An antibody Fv against a Leptospira leucine rich repeat protein

The starting design is an antibody Fv that sits across the strands and adjoining loops of a leucine rich repeat protein from Leptospira kirschneri. The structures and binding effects described here come from computation rather than measurement.

Target sequence: MTRIPNIRSLDGLSLCSSLLDLRVDSCKKIISLNGIENCIALNILSMIGLKLESLEPIRNLKRLEYVVFAGGTRISNRVDVLYNLPLLRELIVPKHAHLDLSRFPEGCNVRVVN

Starting design: VH: EVQLVESGGGLVQPKGSLKLSCAASGFSFSFRLMNWVRQAPGKGLEWVARIYSKLFGSVTYYADSVKDRFTISRDDSQSMLYLQMNNLKTEDTAMYYCVRSNSRYWGQGTSVTVSS VL: DIQMTQSPASLSASVGETVTITCRASGNIKGWLAWFQQKQGKSPQLLVYNTNNLADGVPSRFSGSGSGTQYSLKINSLQPEDFGSYYCQHVSRSSDTFGGGTKLEIK

Backbone model:
Amino acid sequence: MTRIPNIRSLDGLSLCSSLLDLRVDSCKKIISLNGIENCIALNILSMIGLKLESLEPIRNLKRLEYVVFAGGTRISNRVDVLYNLPLLRELIVPKHAHLDLSRFPEGCNVRVVN
Amino acid sequence: EVQLVESGGGLVQPKGSLKLSCAASGFSFSFRLMNWVRQAPGKGLEWVARIYSKLFGSVTYYADSVKDRFTISRDDSQSMLYLQMNNLKTEDTAMYYCVRSNSRYWGQGTSVTVSS
Amino acid sequence: DIQMTQSPASLSASVGETVTITCRASGNIKGWLAWFQQKQGKSPQLLVYNTNNLADGVPSRFSGSGSGTQYSLKINSLQPEDFGSYYCQHVSRSSDTFGGGTKLEIK
Repeated sequence: MTRIPNIRSLDGLSLCSSLLDLRVDSCKKIISLNGIENCIALNILSMIGLKLESLEPIRNLKRLEYVVFAGGTRISNRVDVLYNLPLLRELIVPKHAHLDLSRFPEGCNVRVVN
Repeated sequence: EVQLVESGGGLVQPKGSLKLSCAASGFSFSFRLMNWVRQAPGKGLEWVARIYSKLFGSVTYYADSVKDRFTISRDDSQSMLYLQMNNLKTEDTAMYYCVRSNSRYWGQGTSVTVSS
Repeated sequence: DIQMTQSPASLSASVGETVTITCRASGNIKGWLAWFQQKQGKSPQLLVYNTNNLADGVPSRFSGSGSGTQYSLKINSLQPEDFGSYYCQHVSRSSDTFGGGTKLEIK
């Protein structure tokens, strides 16, 4: 069971500079996206069933185009980094994030889910 | 490697119909919005249509110049984008490009000529 | 719908010169503007997105600027490979609009 700490974050992604698509699924032990900040080429991020503290690790992933929060994924802190993703075009977010939709790019299609 | 390969262009008479295809590879097609963009000979770029990803209901939008005559569609199982063009006019003569979201990747185009 | 007015329609400049191409939007587009280069016989290539972000592989002699309704593409120290056509683009949820284009001729 020594692999549980490795599931708590994405630190194993430190060498994934060419990764384009990432799905983080249903691992109830993941509480941080730390390590994802090295995935600088990332276009697609799907987060399913997670309980995250923060989105800060994605702040500099400027190539993100498609970001999905699904399967009851929750964020306990700020989501403001989403406003500054310059290529973001399709976003699914939970209602509790309380996003100001007027701050997104005009080309960004935002869907709010419960 | 991302590839977008258009096909189905050709010579067609006014009021005729033509269906363009775009074969996509090298990326997760079903998660991407897609566009058609055209360029008349010697002219600038003109956006034609957009289709959003499946999770966004594959919602479509059209330029006013083609609305009600053209239909964009997608087949995510085959990674194909389509443009059905009906009631064609001479001003529809152009090179037609398949374009992935954010316009980073363009196909090489397929030529459509609408002429008597 | 937003209209994009691009100028000049054409220009000539020598290698080593600096040129500026402008786009004016019919309404505030809040920096959601991209620039493309198209070489003759080729598909367009993205140069700049969201006003001032260089696409991968684009030389640093290219830069974008602007806000509101006025935007510019600047090319410092023109090189022979910069010959071609340039287009601005605004993207919204329901439509895209291209500027009319600028043909840049070197010498």

Numbering is sequential along each chain. Binder residues are marked VH or VL, and unmarked residues belong to the target. The first two VH loops cover a strand surface that includes Ile44, Tyr66, Glu90 and Ile92, while the third reaches Glu65, Leu87 and Arg89. VL meets the loops around Pro86 and Glu106. Each candidate is made from, and compared with, the working design, the best one so far.

The first candidate carries VL W32V, replacing a CDR-L1 tryptophan that rests against Pro105 and Glu106. Predicted affinity falls sharply, and no reliable complex emerges. A broad aromatic ring makes a good partner for proline, and valine is probably too short to cover this loop.

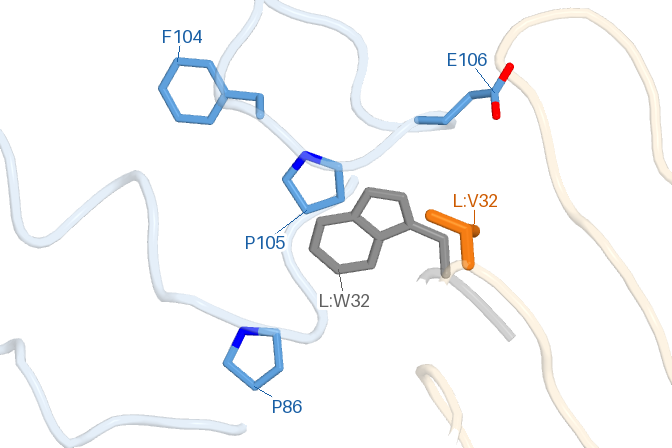
VL W32V near target Pro86, Phe104, Pro105 and Glu106, with the old side chain gray, the new one orange and target residues blue. In every panel, a dashed line is a polar contact in that particular model; a bond that most other predictions lack is treated as absent in the text.

In CDR-H3, VH S101G removes a serine that hydrogen bonds to Glu65. The predicted effect is negative, and the binding geometry becomes uncertain. Glycine has no hydroxyl to offer the carboxylate and may also loosen the loop.

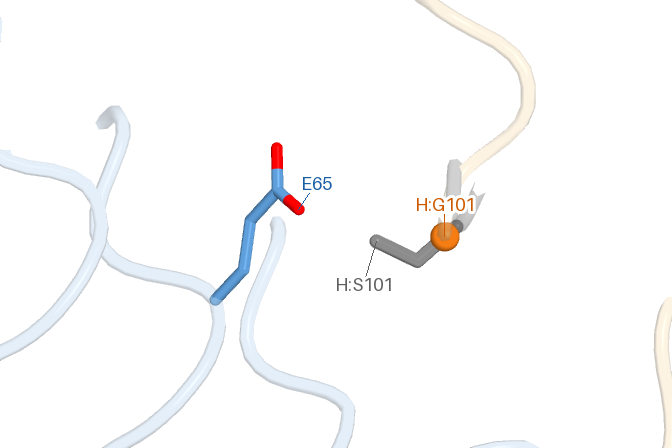
VH S101G beside target Glu65.

The next candidate combines VH R32S and VH S53N. VH Arg32 forms a salt bridge with Glu65, hydrogen bonds to Asn43 and lies along Ile44, while VH Ser53 bonds to Glu90 through both backbone and side chain. Predicted affinity decreases greatly, with no dependable pose. Losing the charge pair or disturbing the bonds to Glu90 could each be responsible.

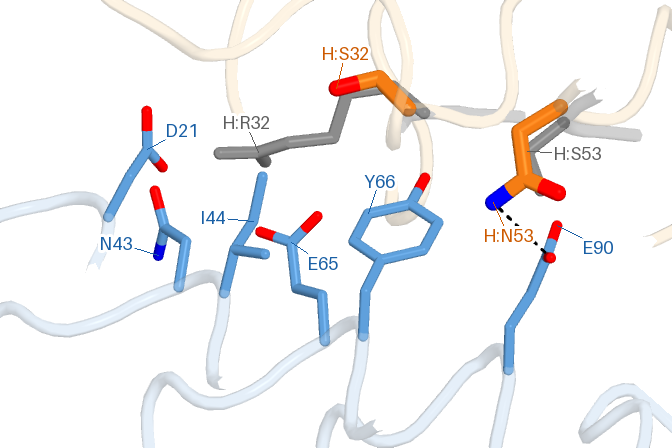
VH R32S and VH S53N among target Asp21, Asn43, Ile44, Glu65, Tyr66 and Glu90.

VH S53M changes the same partner of Glu90, this time alongside VL H90G, which removes a CDR-L3 histidine hydrogen bonded to Glu106. The predicted effect is strongly negative, and the Fv cannot be placed with confidence. Neither new side chain can donate a hydrogen bond, so both glutamates presumably lose support.

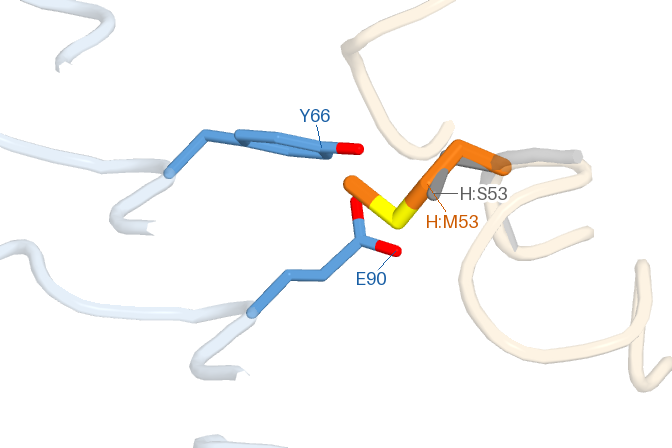
VH S53M laid onto the earlier design's pose, near target Tyr66 and Glu90.

Another candidate pairs VH S53N with VH F56L. Beside the serine's bonds to Glu90, the CDR-H2 phenylalanine spreads over Glu90, Leu91, Ile92 and Asn109. Predicted affinity falls steeply, leaving the pose unresolved. Leucine may cover less of the strand surface, but its effect cannot be separated from that of the asparagine.

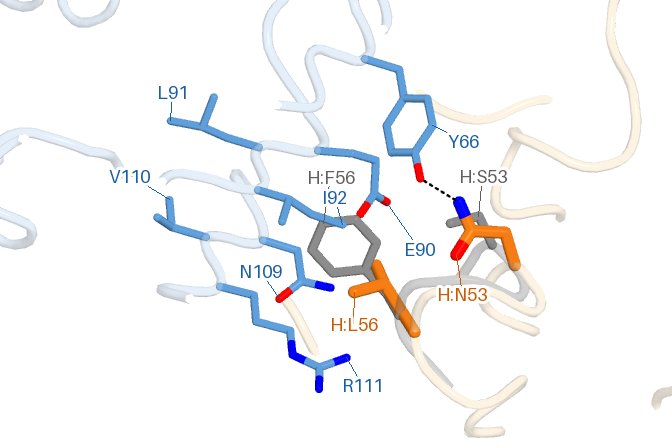
VH F56L and VH S53N with target Tyr66, Glu90, Leu91, Ile92, Asn109 and Arg111.

VH F31I and VH Y52N together replace a CDR-H1 ring lying on Ile44 and Tyr66 and a CDR-H2 ring lying on Glu90 and Asn109. Predicted affinity decreases, and the modelled complex is unreliable. The smaller side chains probably leave gaps against the strands, though either mutation could dominate.

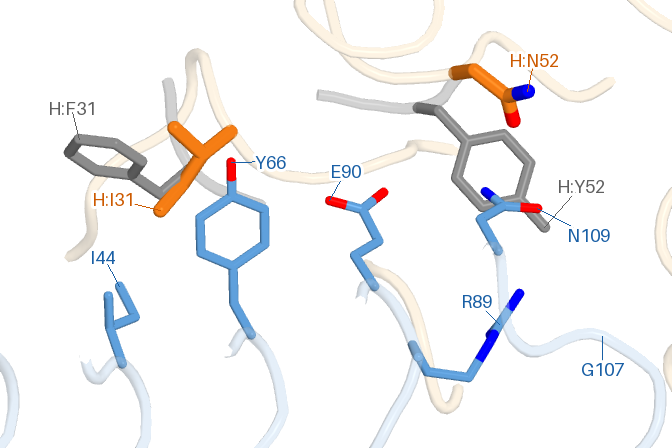
VH F31I and VH Y52N near target Ile44, Tyr66, Arg89, Glu90 and Asn109.

VH F31Y, on its own, adds a hydroxyl to the ring that contacts Ile44 and Tyr66. Predicted affinity rises, and this candidate becomes the working design. The tyrosine keeps both contacts and also lies against Arg23 and hydrogen bonds to it. It appears to suit a boundary where a nonpolar patch gives way to a charged side chain.

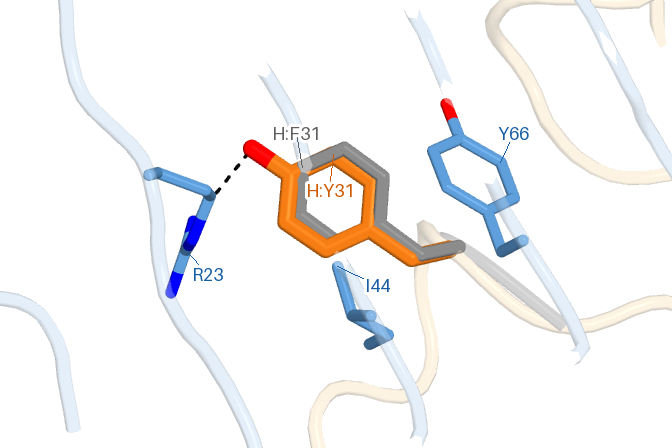
VH F31Y with target Arg23, Ile44 and Tyr66.

The next mutations are VH L33G and VL R93K. In the working design, VH Leu33 lies against Arg89 and Glu90 and bonds to Glu90 through its backbone. VL Arg93 makes a backbone bond with Glu106, hydrogen bonds to the Cys108 backbone and touches Asn109. The predicted effect is large and negative. Glycine keeps the backbone bond but loses the side-chain packing, lysine loses only the Cys108 bond, and VH Ser101 lets go of Glu65. A cavity left by the leucine is a plausible cause, though the pair does not isolate it.

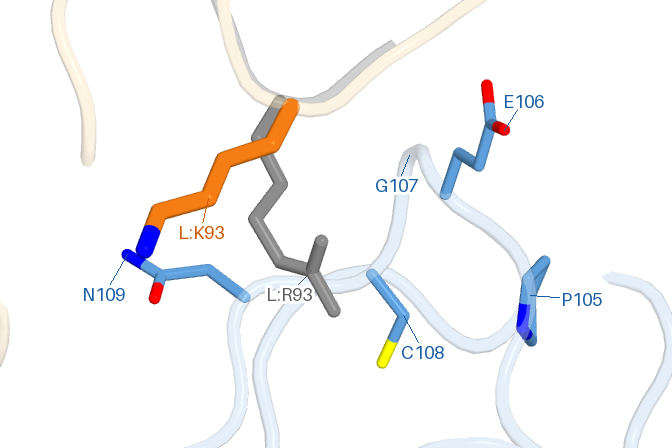
VL R93K beside target residues Pro105 through Asn109.

VH L55F alters a CDR-H2 leucine that nestles against Tyr66 and Ile92 and bonds to Arg111 through its backbone. Predicted affinity falls a long way, and no convincing pose is found. Both side chains are hydrophobic, so shape is the likely problem: a rigid ring may not fit where a branched chain does.

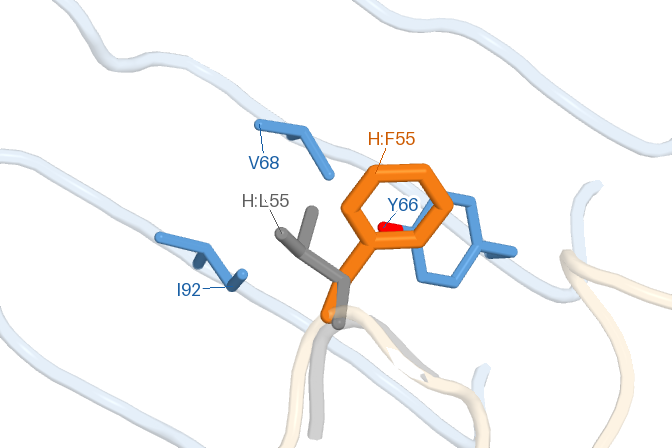
VH L55F near target Tyr66, Val68 and Ile92.

VH S53L changes only the serine that bonds to Glu90. The result is a large decrease in predicted affinity, without a trustworthy model of the complex. Leucine would press nonpolar bulk against a carboxylate and remove its hydroxyl partner, which suggests a tight, polar site.

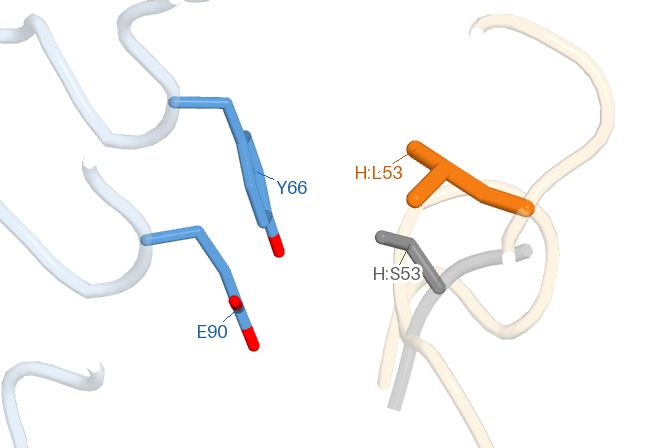
VH S53L beside target Tyr66 and Glu90.

With VH L33Y, an aromatic ring replaces the CDR-H1 leucine lying against Arg89 and Glu90. Predicted affinity decreases sharply, and the pose is in doubt. Tyrosine may crowd these residues. Taken with the glycine candidate, this hints at a space suited to a medium-sized side chain.

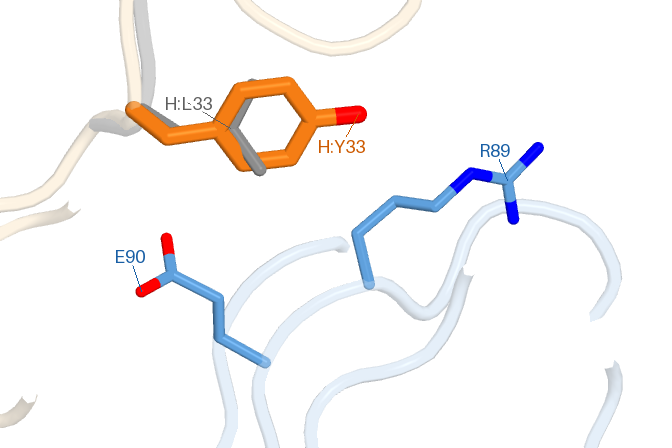
VH L33Y beside target Arg89 and Glu90.

In CDR-L3, VL S92E replaces a serine in contact with Glu106. The predicted effect is strongly negative, and the Fv finds no well-defined position. A longer, acidic side chain next to a target glutamate probably brings both repulsion and crowding.

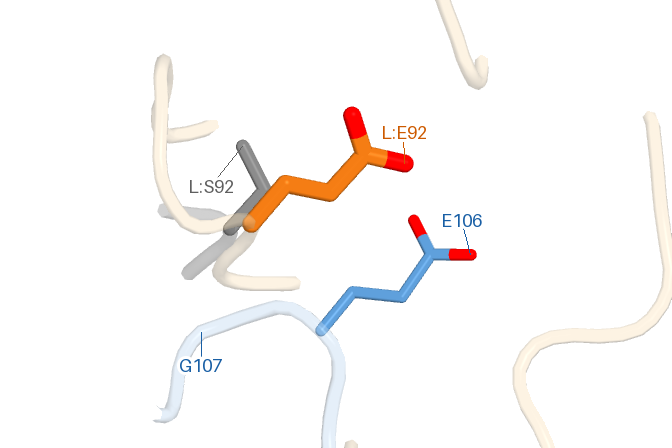
VL S92E near target Glu106 and Gly107.

VH Y31N exchanges the tyrosine that covers Arg23, Ile44 and Tyr66 and hydrogen bonds to Arg23. Predicted affinity falls heavily, with no credible pose. Asparagine can form hydrogen bonds but lacks the ring's reach and area, so polarity seems useful here only when the aromatic packing is kept.

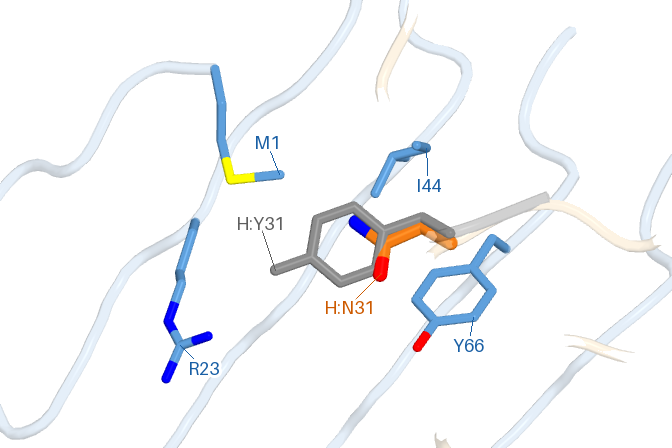
VH Y31N with target Met1, Arg23, Ile44 and Tyr66.

VH S53E puts a glutamate in place of the serine bonded to Glu90. There is a large fall in predicted affinity, and the arrangement of the complex is uncertain. Like charges would meet at close range. Since uncharged leucine also fares badly, extra size and the missing hydroxyl probably matter too.

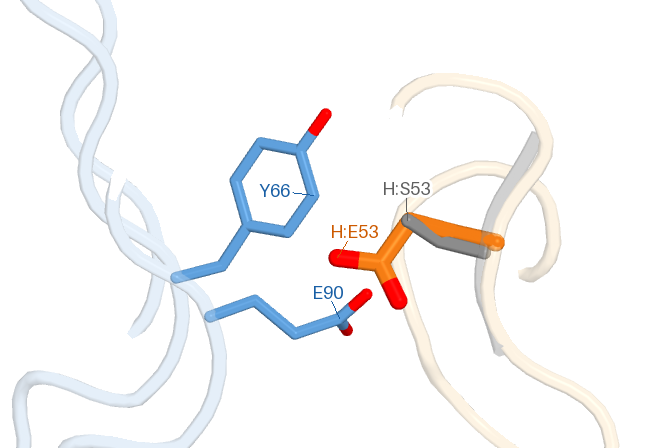
VH S53E laid onto the earlier design's pose, near target Tyr66 and Glu90.

The next candidate joins VH N102S to VL S92T. The CDR-H3 asparagine hydrogen bonds to Glu65 and the Leu87 backbone and lies against Leu87 and Arg89, while the VL serine touches Glu106. Predicted affinity decreases. VH Ser102 only grazes Glu65 and Leu87, VL Thr92 keeps the Glu106 contact, and VH Tyr31 picks up Met1. The shorter serine appears unable to span the asparagine's partners, although the two mutations are not separated.

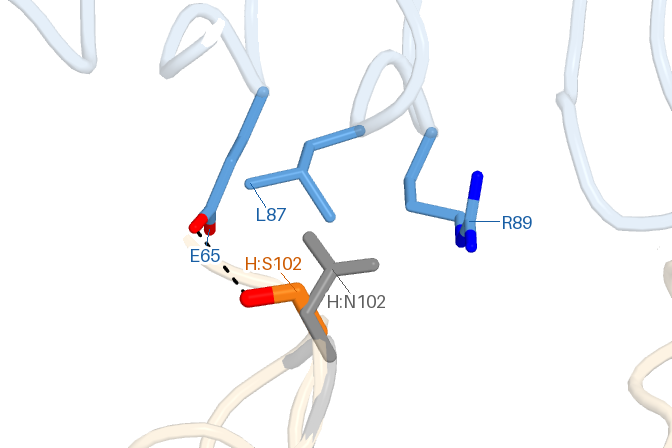
VH N102S with target Glu65, Leu87 and Arg89.

VL S92T and VL R93K now appear together, changing the serine against Glu106 and the arginine that engages Glu106, Cys108 and Asn109. The predicted effect is positive, and both mutations enter the working design. Threonine still touches Glu106, and lysine keeps the Glu106 backbone bond and Asn109 contact while giving up Cys108. Elsewhere, VH Asn102 gains packing against Glu65 and VH Leu55 loses it against Tyr66. These shifts do not clearly explain the gain, and neither mutation can be credited alone. The result does suggest that the earlier losses involving them owe more to VH L33G and VH N102S.

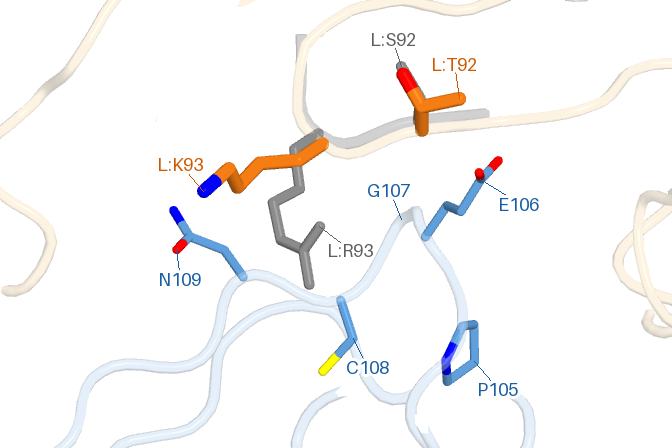
VL R93K and VL S92T beside target residues Pro105 through Asn109.

VL A55E changes a CDR-L2 alanine that has no lasting contact with the target. Predicted affinity increases, and the mutation is carried forward. The glutamate makes no lasting contact either, and VH Asn102 loses its recently gained packing against Glu65. The contacts offer no explanation, so the benefit may be indirect, through charge or loop position.

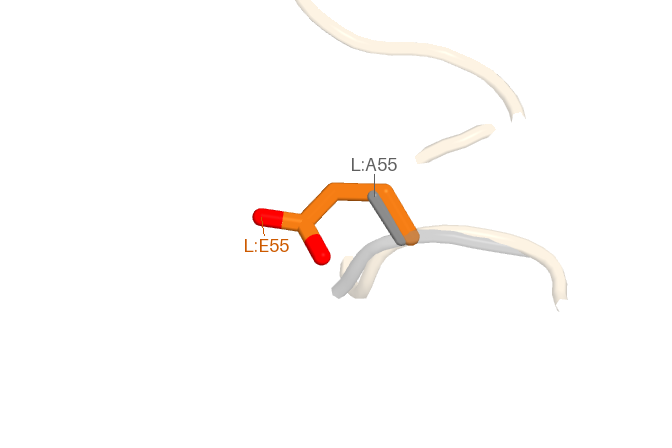
VL A55E, with no target residue close enough to be drawn.

VH S53K and VH L55P alter the serine bonded to Glu90 and the leucine that now rests on Val68 and Ile92, its backbone bonded to Arg111. Predicted affinity falls markedly, and no reliable pose remains. Lysine complements Glu90 in charge but may be too long, and proline could distort the loop. Their shares of the loss are unknown.

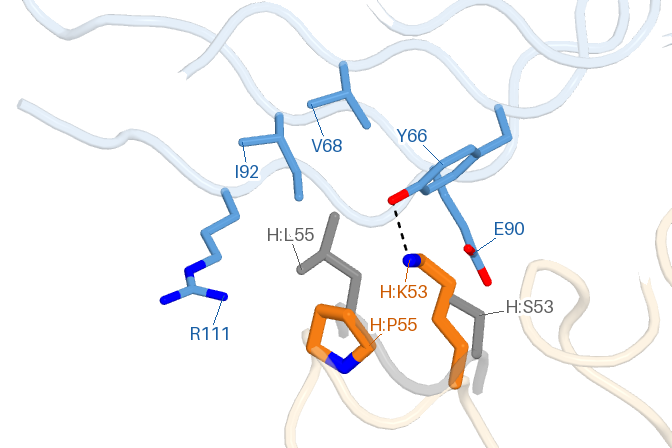
VH L55P and VH S53K among target Tyr66, Val68, Glu90, Ile92 and Arg111.

The best design overall carries VH F31Y with VL A55E, VL S92T and VL R93K. Its predicted affinity is far higher than that of the start, and its interface is modelled with confidence.

Final design: VH: EVQLVESGGGLVQPKGSLKLSCAASGFSFSYRLMNWVRQAPGKGLEWVARIYSKLFGSVTYYADSVKDRFTISRDDSQSMLYLQMNNLKTEDTAMYYCVRSNSRYWGQGTSVTVSS VL: DIQMTQSPASLSASVGETVTITCRASGNIKGWLAWFQQKQGKSPQLLVYNTNNLEDGVPSRFSGSGSGTQYSLKINSLQPEDFGSYYCQHVTKSSDTFGGGTKLEIK

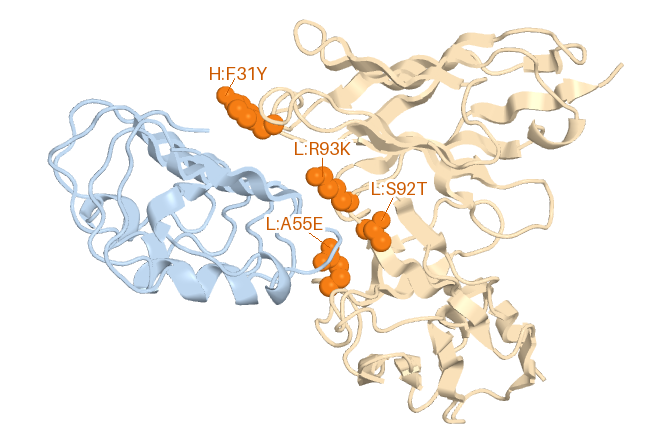
The whole final complex, with the target pale blue, the binder pale orange and side chains that differ from the start as orange spheres.

On the target's strands, the predictions favor closely fitted packing: tyrosine at VH 31 to cover Ile44 and Tyr66 and reach Arg23, and leucine at VH 33 and VH 55. On the loop at Pro105, they favor the broad ring of tryptophan at VL 32. The rings of VH Tyr52 and VH Phe56 also appear worth keeping, though they are changed only in pairs.

The target's glutamates call for well-placed polar partners. Glu90 is best served by serine at VH 53, where every larger replacement tried accompanies a large predicted loss. Glu65 is held by VH Ser101 and VH Asn102, with salt bridges from VH Arg32, VH Arg100 and VH Arg104 in the final model. Around Glu106, the favored set is histidine at VL 90 with threonine and lysine together at VL 92 and VL 93. Glutamate is favored at VL 55, away from direct contact. The predictions argue against acidic residues facing Glu90 or Glu106, against shrinking the contacting aromatic rings, and against putting rings where the VH leucines already fit.